# Editing a nanobody against a Chryseobacterium YD repeat protein

The starting design is a 124-residue nanobody (VHH) directed at a YD repeat-containing protein from Chryseobacterium, or possibly one domain of it.

Target sequence: MNISYYDFQNLTDRQTQYELVLTHGRIISERMVSQSRYVLYEISNFSVELIYDNMHNKIIGMNLFEKHSSYR

Starting nanobody: QVQLVESGGGLVQAGDSLRVSCAGSGFNFRAYSMGWFRQAPGKEREFVASILSNGRADYADSVRGRFTISRDNAESMMYLQMNSLKPEDTAVYYCAADLNVLVPLTRASEYDYWGQGTQVTVSS

This is the structural model for those sequences.
């Protein structure tokens, strides 16, 4: 799937955003912080971090990271 | 508007096979972990099998080797093939779904969406 960061950010339905990440994202890394699991996905040219509650395995949050070609 | 509808339940004899199906609609089926649970009269709902989006499956010990869970993401269907059925398999079988594809989900509290159930009765 090829979706821009801005098109993704402008989606008004969080469930649609989660579904896109889970169907098209590639897991880059994951880390455990307290009771939460942070899973970083790469989609097209940007990244999405899904935050899971370890006790219930539910998505409780999301962070977006715009990649810019000028970064090294 | 997630909807899950089970079908294929019925009355069979011990040793028979039966396949139950779950049709999903109103959501992107591929983004979901799916599961089968069952509940006999007077008992708590118990885990039967789960399947991740990528096909990774897990089973309760009581059904391992006899039951096979599968999914068809293109048709938004999940299946449970039940072989060598026993009277203790008698229950209402429920389809469940959750928006988490990372690990097998074996607890009912981990699933947000549920079907209405289909009755499976195994006579001796």
């Amino acid at each position: 799937m090829n979706i821009s960061y801005y098109d993704f950010q402008n989606l008004t339905d969080r469930q649609t955003q989660y579904e896109l990440v889970l169907t098209h994202g590639r897991i880059i890394s994951e880390r455990m912080v307290s009771q939460s699991r942070y899973v970083l996905y790469e989609i097209s040219n940007f990244s999405v971090e899904l935050i899971y509650d370890n006790m219930h395995n539910k998505i409780i949050g999301m962070n977006l990271f715009e990649k810019h070609s000028s970064y090294r | 508007q997630v909807q899950l509808v089970e079908s294929g339940g019925g009355l069979v004899q011990a040793g028979d096979s039966l396949r139950v199906s779950c049709a999903g609609s109103g959501f992107n089926f591929r983004a979901y972990s799916m599961g089968w649970f069952r509940q006999a009269p007077g008992k708590e709902r118990e885990f039967v099998a789960s399947i991740l989006s990528n096909g990774r499956a897990d089973y309760a010990d009581s059904v391992r080797g006899r039951f096979t869970i599968s999914r068809d993401n293109a048709e938004s269907m999940m299946y449970l093939q039940m072989n060598s059925l026993k009277p203790e398999d008698t229950a209402v079988y429920y389809c469940a779904a959750d928006l988490n594809v990372l690990v097998p989900l074996t607890r009912a509290s981990e699933y947000d969406y549920w079907g209405q159930g289909t009755q499976v009765t195994v006579s001796s």

Residues are numbered sequentially along each chain, not by an antibody scheme. All structures here are computed, and every effect on binding is a prediction drawn from the modelled interface rather than a measurement.

The binder's CDR1 lies against a target helix. There N28, A31 and Y32 gather around the target's E19, and Y32 also hydrogen-bonds to its Q15. In CDR3, L99 rests on the target's helical Y18 and L22 and its strand residue I59. Further along the binder, L105 lies against N57, R107 hydrogen-bonds to the backbone of M55, and E110 bonds to N57 and K58. The binder's D98 and D112 both form salt bridges with the target's K58.

Each mutant is made from, and compared with, the best design so far, called the parent. Edits always name binder residues.

## L99K

L99K yields a binder predicted to grip the target far less firmly than the parent. The leucine sits against the target's Y18, L22 and I59, whereas the lysine mutant cannot be placed with confidence. A charged amine is probably too costly to bury among these hydrophobic side chains.

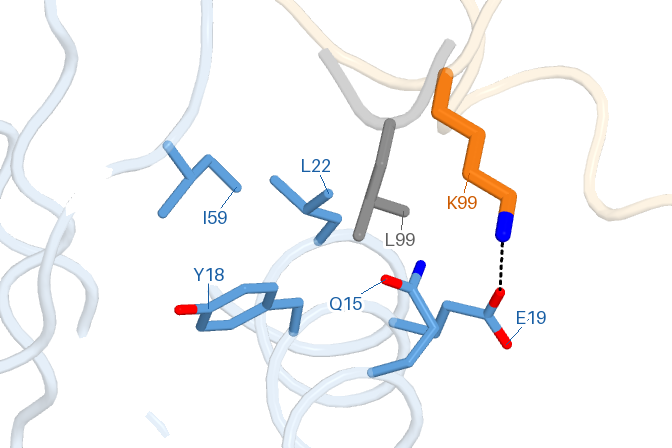
L99K beside target Q15, Y18, E19, L22 and I59, with the old side chain gray, the new one orange and target residues blue. Each close-up shows one of several predicted models, with close polar atoms joined by dashes; only those that persist from model to model count as bonds in the text.

## N28L+D58N+R107E

For N28L+D58N+R107E, the computed result is much weaker binding. In the parent, N28 meets the target's E19, R107 bonds to the M55 backbone, and the binder's D58 in CDR2 makes no lasting contact. The mutant has no reliable pose. Glutamate cannot donate a hydrogen bond as arginine does, and leucine is a poor partner for a carboxylate, but the effects cannot be separated.

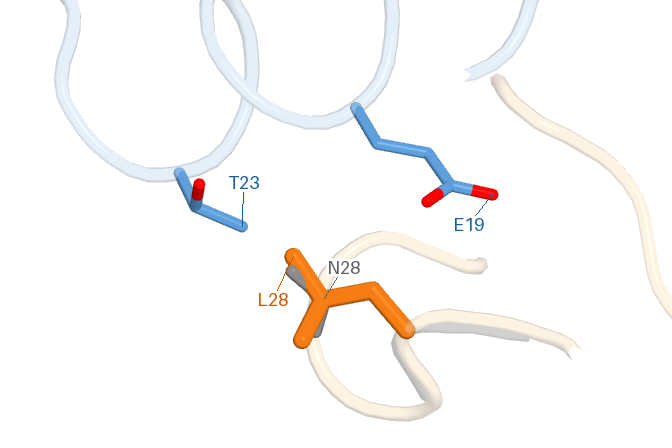
N28L near target E19 and T23.

## Y111W+D112Y+Y113F

Given Y111W+D112Y+Y113F, the model expects sharply diminished binding. In the parent's CDR3, Y111 only brushes the target's K58 and Y113 its Q15, while D112 pairs with K58. No dependable pose remains. Loss of that salt bridge is a plausible cause, though either neighboring edit could contribute.

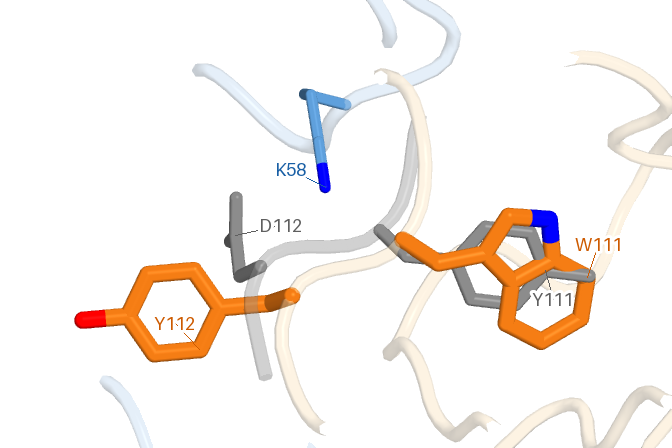
D112Y and Y111W with target K58.

## Y32H

Y32H sends predicted affinity steeply down. The tyrosine lies against the target's E19 and hydrogen-bonds to it and to Q15, but with histidine the binder's position becomes uncertain. The smaller, more polar ring may replace neither the tyrosine's reach nor its hydrophobic surface.

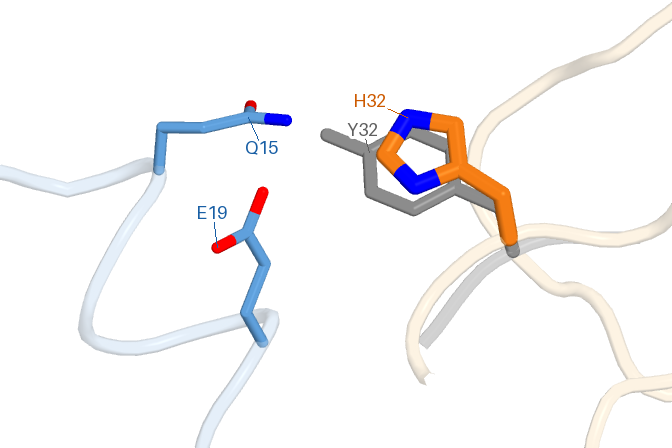
Y32H beside target Q15 and E19.

## N28T+A31V+L105G

N28T+A31V+L105G yields a binder predicted to hold the target more firmly, and it becomes the parent. T28 hydrogen-bonds to the target's E19 through its side chain, where asparagine used its backbone. V31 extends the alanine's contact with E19 to L22 and T23, as suits a larger nonpolar group on this helix face.

G105 only grazes the target's N57, which leucine lay against. Nearby, the binder's V101 gains contact with K58, L102 reaches R37, and the V103 backbone bonds to N57, while L99 leaves I59. The glycine may let CDR3 settle differently, but no edit can be credited alone.

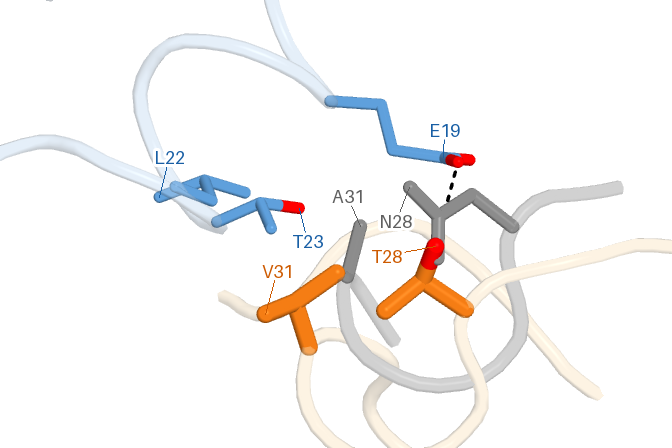
A31V and N28T against target E19, L22 and T23.

## P104F

Computed binding for P104F is far weaker. Proline and phenylalanine alike only skim the target's N57. Elsewhere, the binder's L99 regains I59 and V101 loses K58. These shifts hardly explain so large a drop, which may instead reflect a change in the shape of CDR3.

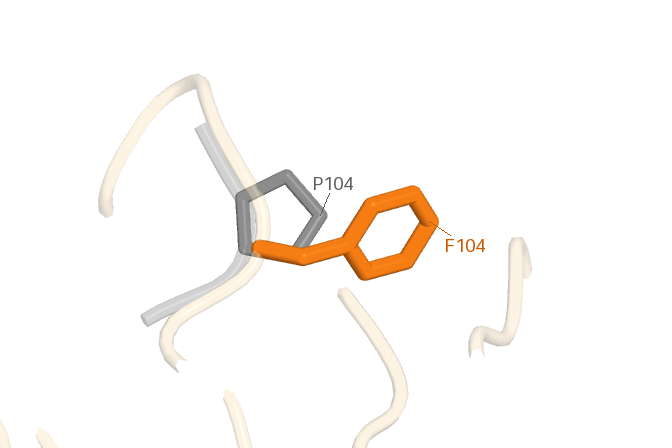
P104F, with no target residue close enough to be drawn.

## Y32L+L102W+V103Q

With Y32L+L102W+V103Q, the model expects essentially unaltered binding, and the parent stays. L32 gives up the tyrosine's hold on the target's E19, although the binder's F27 now touches that residue. W102 keeps the leucine's contacts with the target's R37 and Y52 and adds its I27 and V39. Q103 retains the backbone bond to N57 and adds a bond to the N54 backbone. Gains in CDR3 may offset a loss in CDR1, and in this setting Y32 is replaceable.

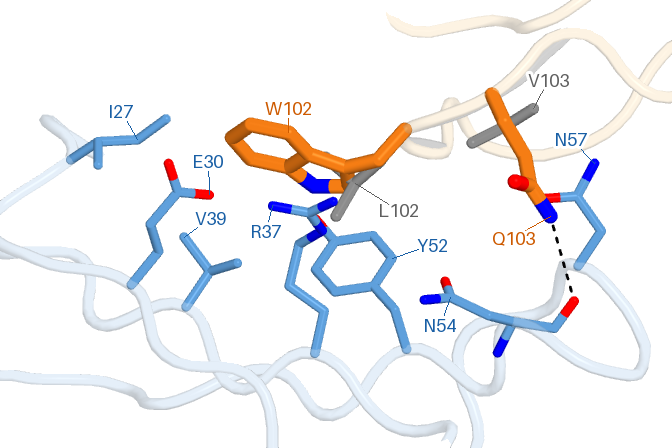
L102W and V103Q among target residues including I27, R37, V39, Y52, N54 and N57.

## L102F

L102F moves predicted affinity up, and this mutant becomes the parent. Leucine touches the target's R37 and Y52, and phenylalanine covers V39 as well. A broad, flat ring likely fits these strand side chains better, in keeping with the wide reach of tryptophan here. Elsewhere, the binder's L99 recovers I59 and Y113 settles against Q15 with a hydrogen bond, while V101 loses K58.

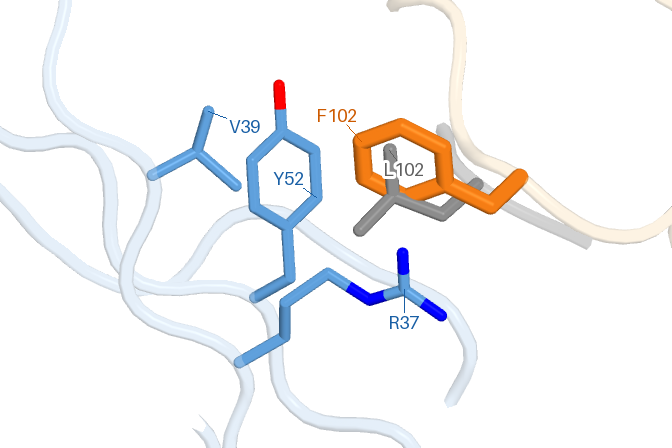
L102F against target R37, V39 and Y52.

## T28N+R30G+V101N

T28N+R30G+V101N gives a binder with a far looser predicted grip. In the parent, T28 bonds to the target's E19, R30 brushes T23, and V101 rests on Y52 and N57. The mutant cannot be positioned reliably. Since the starting design accommodates N28, suspicion falls more on the polar replacement of V101 or the flexible glycine in CDR1, but neither is tested alone.

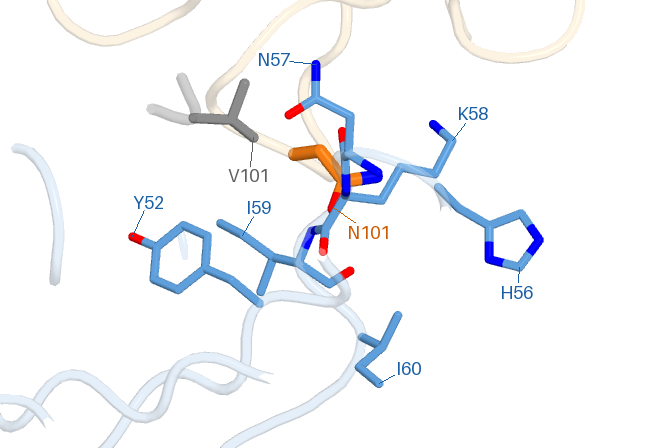
V101N laid onto the earlier design's pose, near target residues including Y52, N57 and K58.

## N100W

The computation for N100W gives much weaker binding. The asparagine has only glancing contact with the target's L22, Y52 and I59, whereas tryptophan spreads over Y52, D53, N54, N57 and K58. Meanwhile, the binder's T28 and L99 stop packing against E19, and V101 leaves N57. The new contacts seem to come at the expense of the surrounding fit.

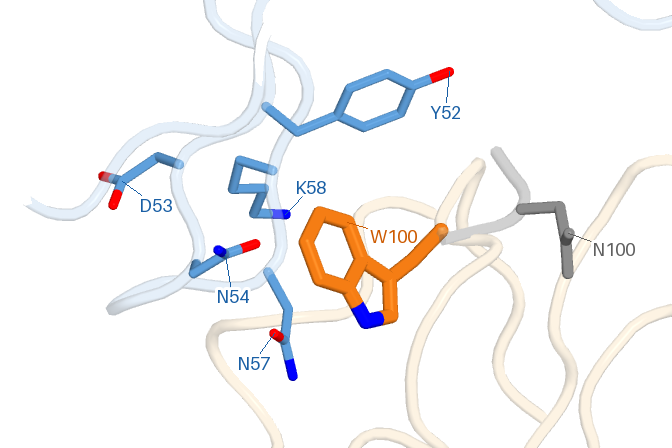
N100W against target Y52, D53, N54, N57 and K58.

## F102R+V103I+P104E

Given F102R+V103I+P104E, the model expects greatly diminished binding. R102 keeps the target's Y52 and makes a backbone bond to N57, but abandons R37 and V39. I103 adds packing to its backbone bond with N57, and E104 makes no lasting contact. The binder also loses its holds from L99 to I59, V101 to Y52 and R107 to M55. Arginine may be unwelcome beside the target's positive R37, though replacing the proline could matter too.

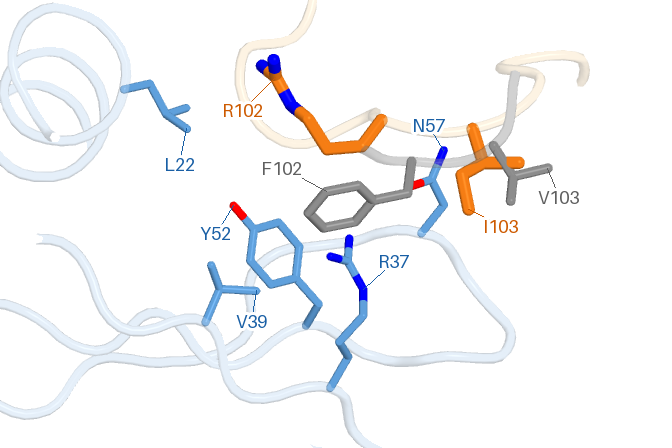
F102R and V103I near target L22, R37, V39, Y52 and N57.

## P104N

P104N leaves predicted affinity about level, so the parent is kept. Asparagine grazes the target's N57 just as proline does, and the other contacts hold. Proline is therefore not essential. A compact, uncharged residue may be enough to preserve the loop's shape.

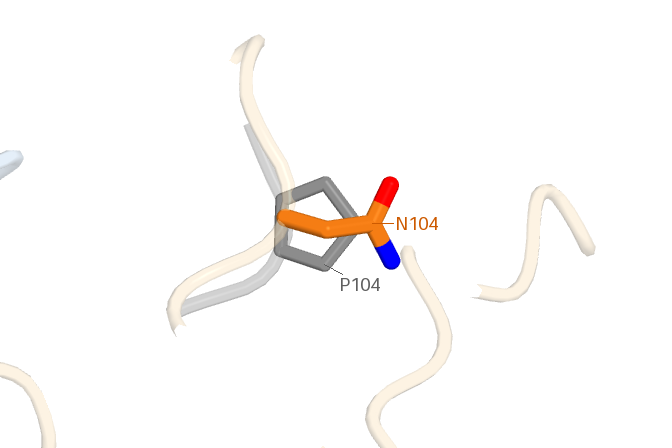
P104N, with no target residue near enough to be shown.

## D98G+V101L+F102L

D98G+V101L+F102L yields a binder predicted to grip less firmly than the parent. G98 loses the salt bridge to the target's K58, and L101 keeps N57 but not Y52. L102 stays on Y52 and trades R37 and V39 for N54 and a backbone bond to N57. New contacts from the binder's N100 to L22 and Y52 apparently do not compensate. Undoing L102F probably contributes, although the three edits share the outcome.

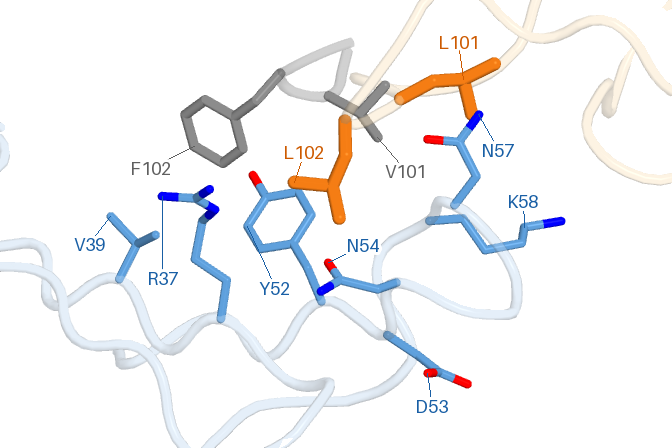
F102L and V101L near target residues including R37, V39, Y52, N54, N57 and K58.

## V101L+F102L+S109E

For V101L+F102L+S109E, computed binding is far weaker. L101 again loses the target's Y52, and L102 loses V39 while keeping R37 and Y52 and reaching N54 and N57. E109, like serine, only brushes K58 and forms no salt bridge. The binder's L99 also leaves I59, and Y113 leaves Q15. Both mutants with this leucine pair fare worse, suggesting that valine followed by phenylalanine fits the strands better.

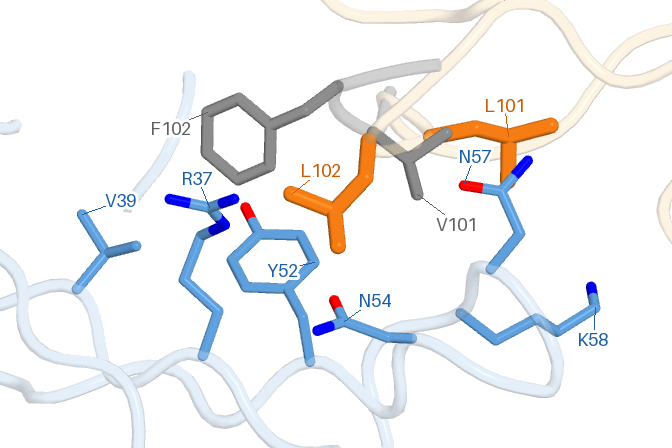
F102L and V101L beside target R37, V39, Y52, N54, N57 and K58.

## N100S

With N100S, the model expects severely diminished binding. Serine replaces the asparagine's light contacts with a hydrogen bond to the target's N57. However, the binder's T28 stops packing against E19, L99 leaves I59, and Y113 loses its bond to Q15. Since both a larger and a smaller residue disturb distant contacts, N100 may help hold CDR3 in position.

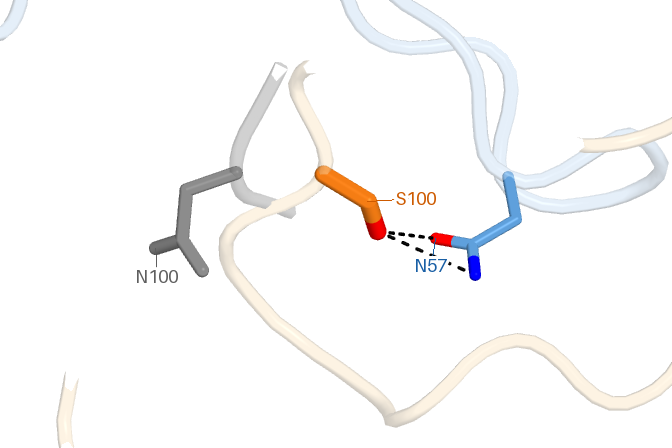
N100S with target N57.

## P104R

P104R brings a large fall in predicted affinity. Arginine loses even the proline's slight contact with the target's N57. The binder's N100 gains K58 and F102 bonds to N57, but L99, V101 and F102 lose I59, Y52 and V39, respectively. As with phenylalanine, and unlike asparagine, a large side chain here seems to unsettle the loop.

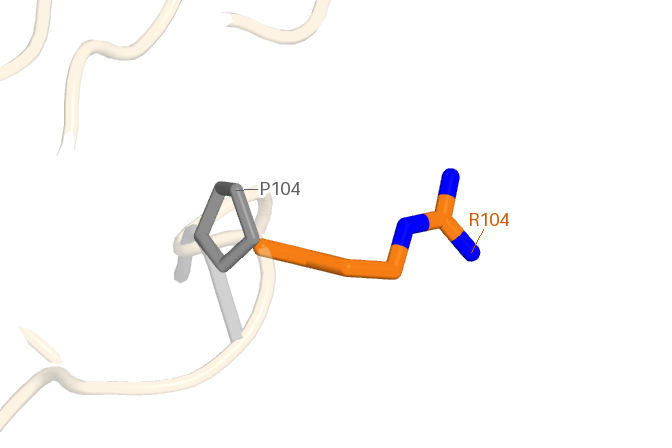
P104R, with no target residue within drawing range.

## R30G+D98Y+S109G

R30G+D98Y+S109G produces a binder predicted to hold the target less firmly. G30 loses the arginine's faint contact with the target's T23, and Y98 exchanges the K58 salt bridge for a hydrogen bond to N57. G109 gains a backbone bond to K58, and the binder's V31 picks up E19. These neutral contacts may be worth less than the charge pair, though the edit at 98 is not isolated.

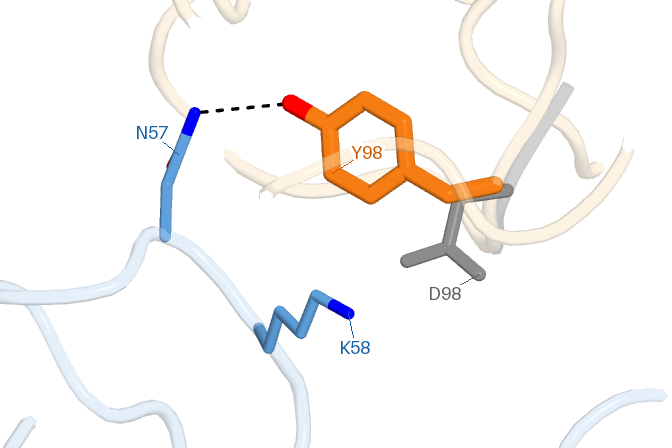
D98Y beside target N57 and K58.

## Y32D

Computed binding for Y32D is much weaker. The tyrosine's bonds to the target's Q15 and E19 give way to a complex with no trustworthy pose. Aspartate is short and would probably repel E19. Like histidine, it also lacks the hydrophobic character shared by tyrosine and the leucine tolerated in a triple mutant.

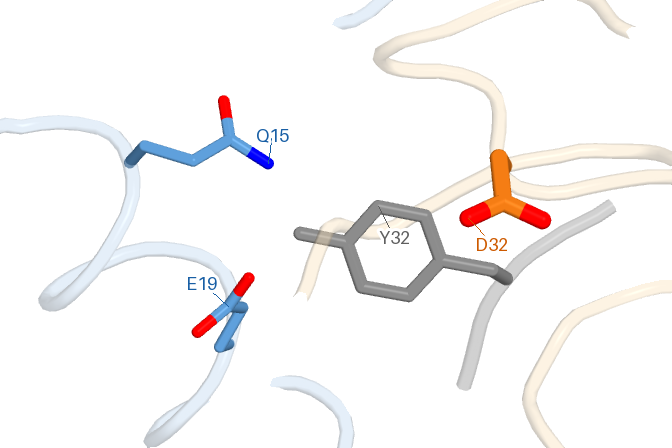
Y32D near target Q15 and E19.

## The final design

The best design carries N28T+A31V+L105G together with L102F. It is predicted to bind far better than the starting nanobody, and its interface is modelled with confidence.

Final nanobody: QVQLVESGGGLVQAGDSLRVSCAGSGFTFRVYSMGWFRQAPGKEREFVASILSNGRADYADSVRGRFTISRDNAESMMYLQMNSLKPEDTAVYYCAADLNVFVPGTRASEYDYWGQGTQVTVSS

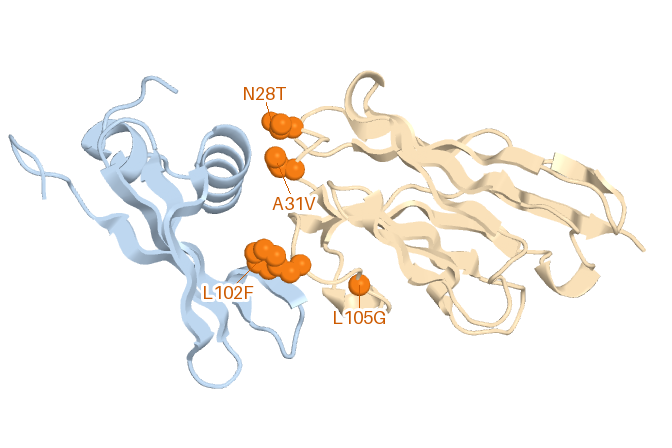
The final complex, with the target pale blue, the binder pale orange and the side chains that differ from the start as orange spheres.

## What this target wants from a binder

On the target's helix, the predictions favor hydrogen-bond donors around E19 and Q15, supplied by the binder's T28, Y32 and Y113. They also favor nonpolar side chains alongside, with V31 on L22 and T23, and L99 across Y18, L22 and I59.

On the target's strands, they favor an aromatic ring at binder position 102 over R37, V39 and Y52, the only gain traced to a single edit. V101 beside it covers Y52 and N57. The binder's D98 and D112 supply negative charge for K58, while the V103 backbone and E110 bond to N57, and R107 to the M55 backbone. Support for most of these positions comes only from contacts or combined edits.

The predictions argue against lysine at binder position 99, histidine or aspartate at 32, and large side chains at 104. They favor keeping N100, where tryptophan and serine each add contacts yet weaken computed binding. A new contact appears useful only when the rest of the interface stays seated.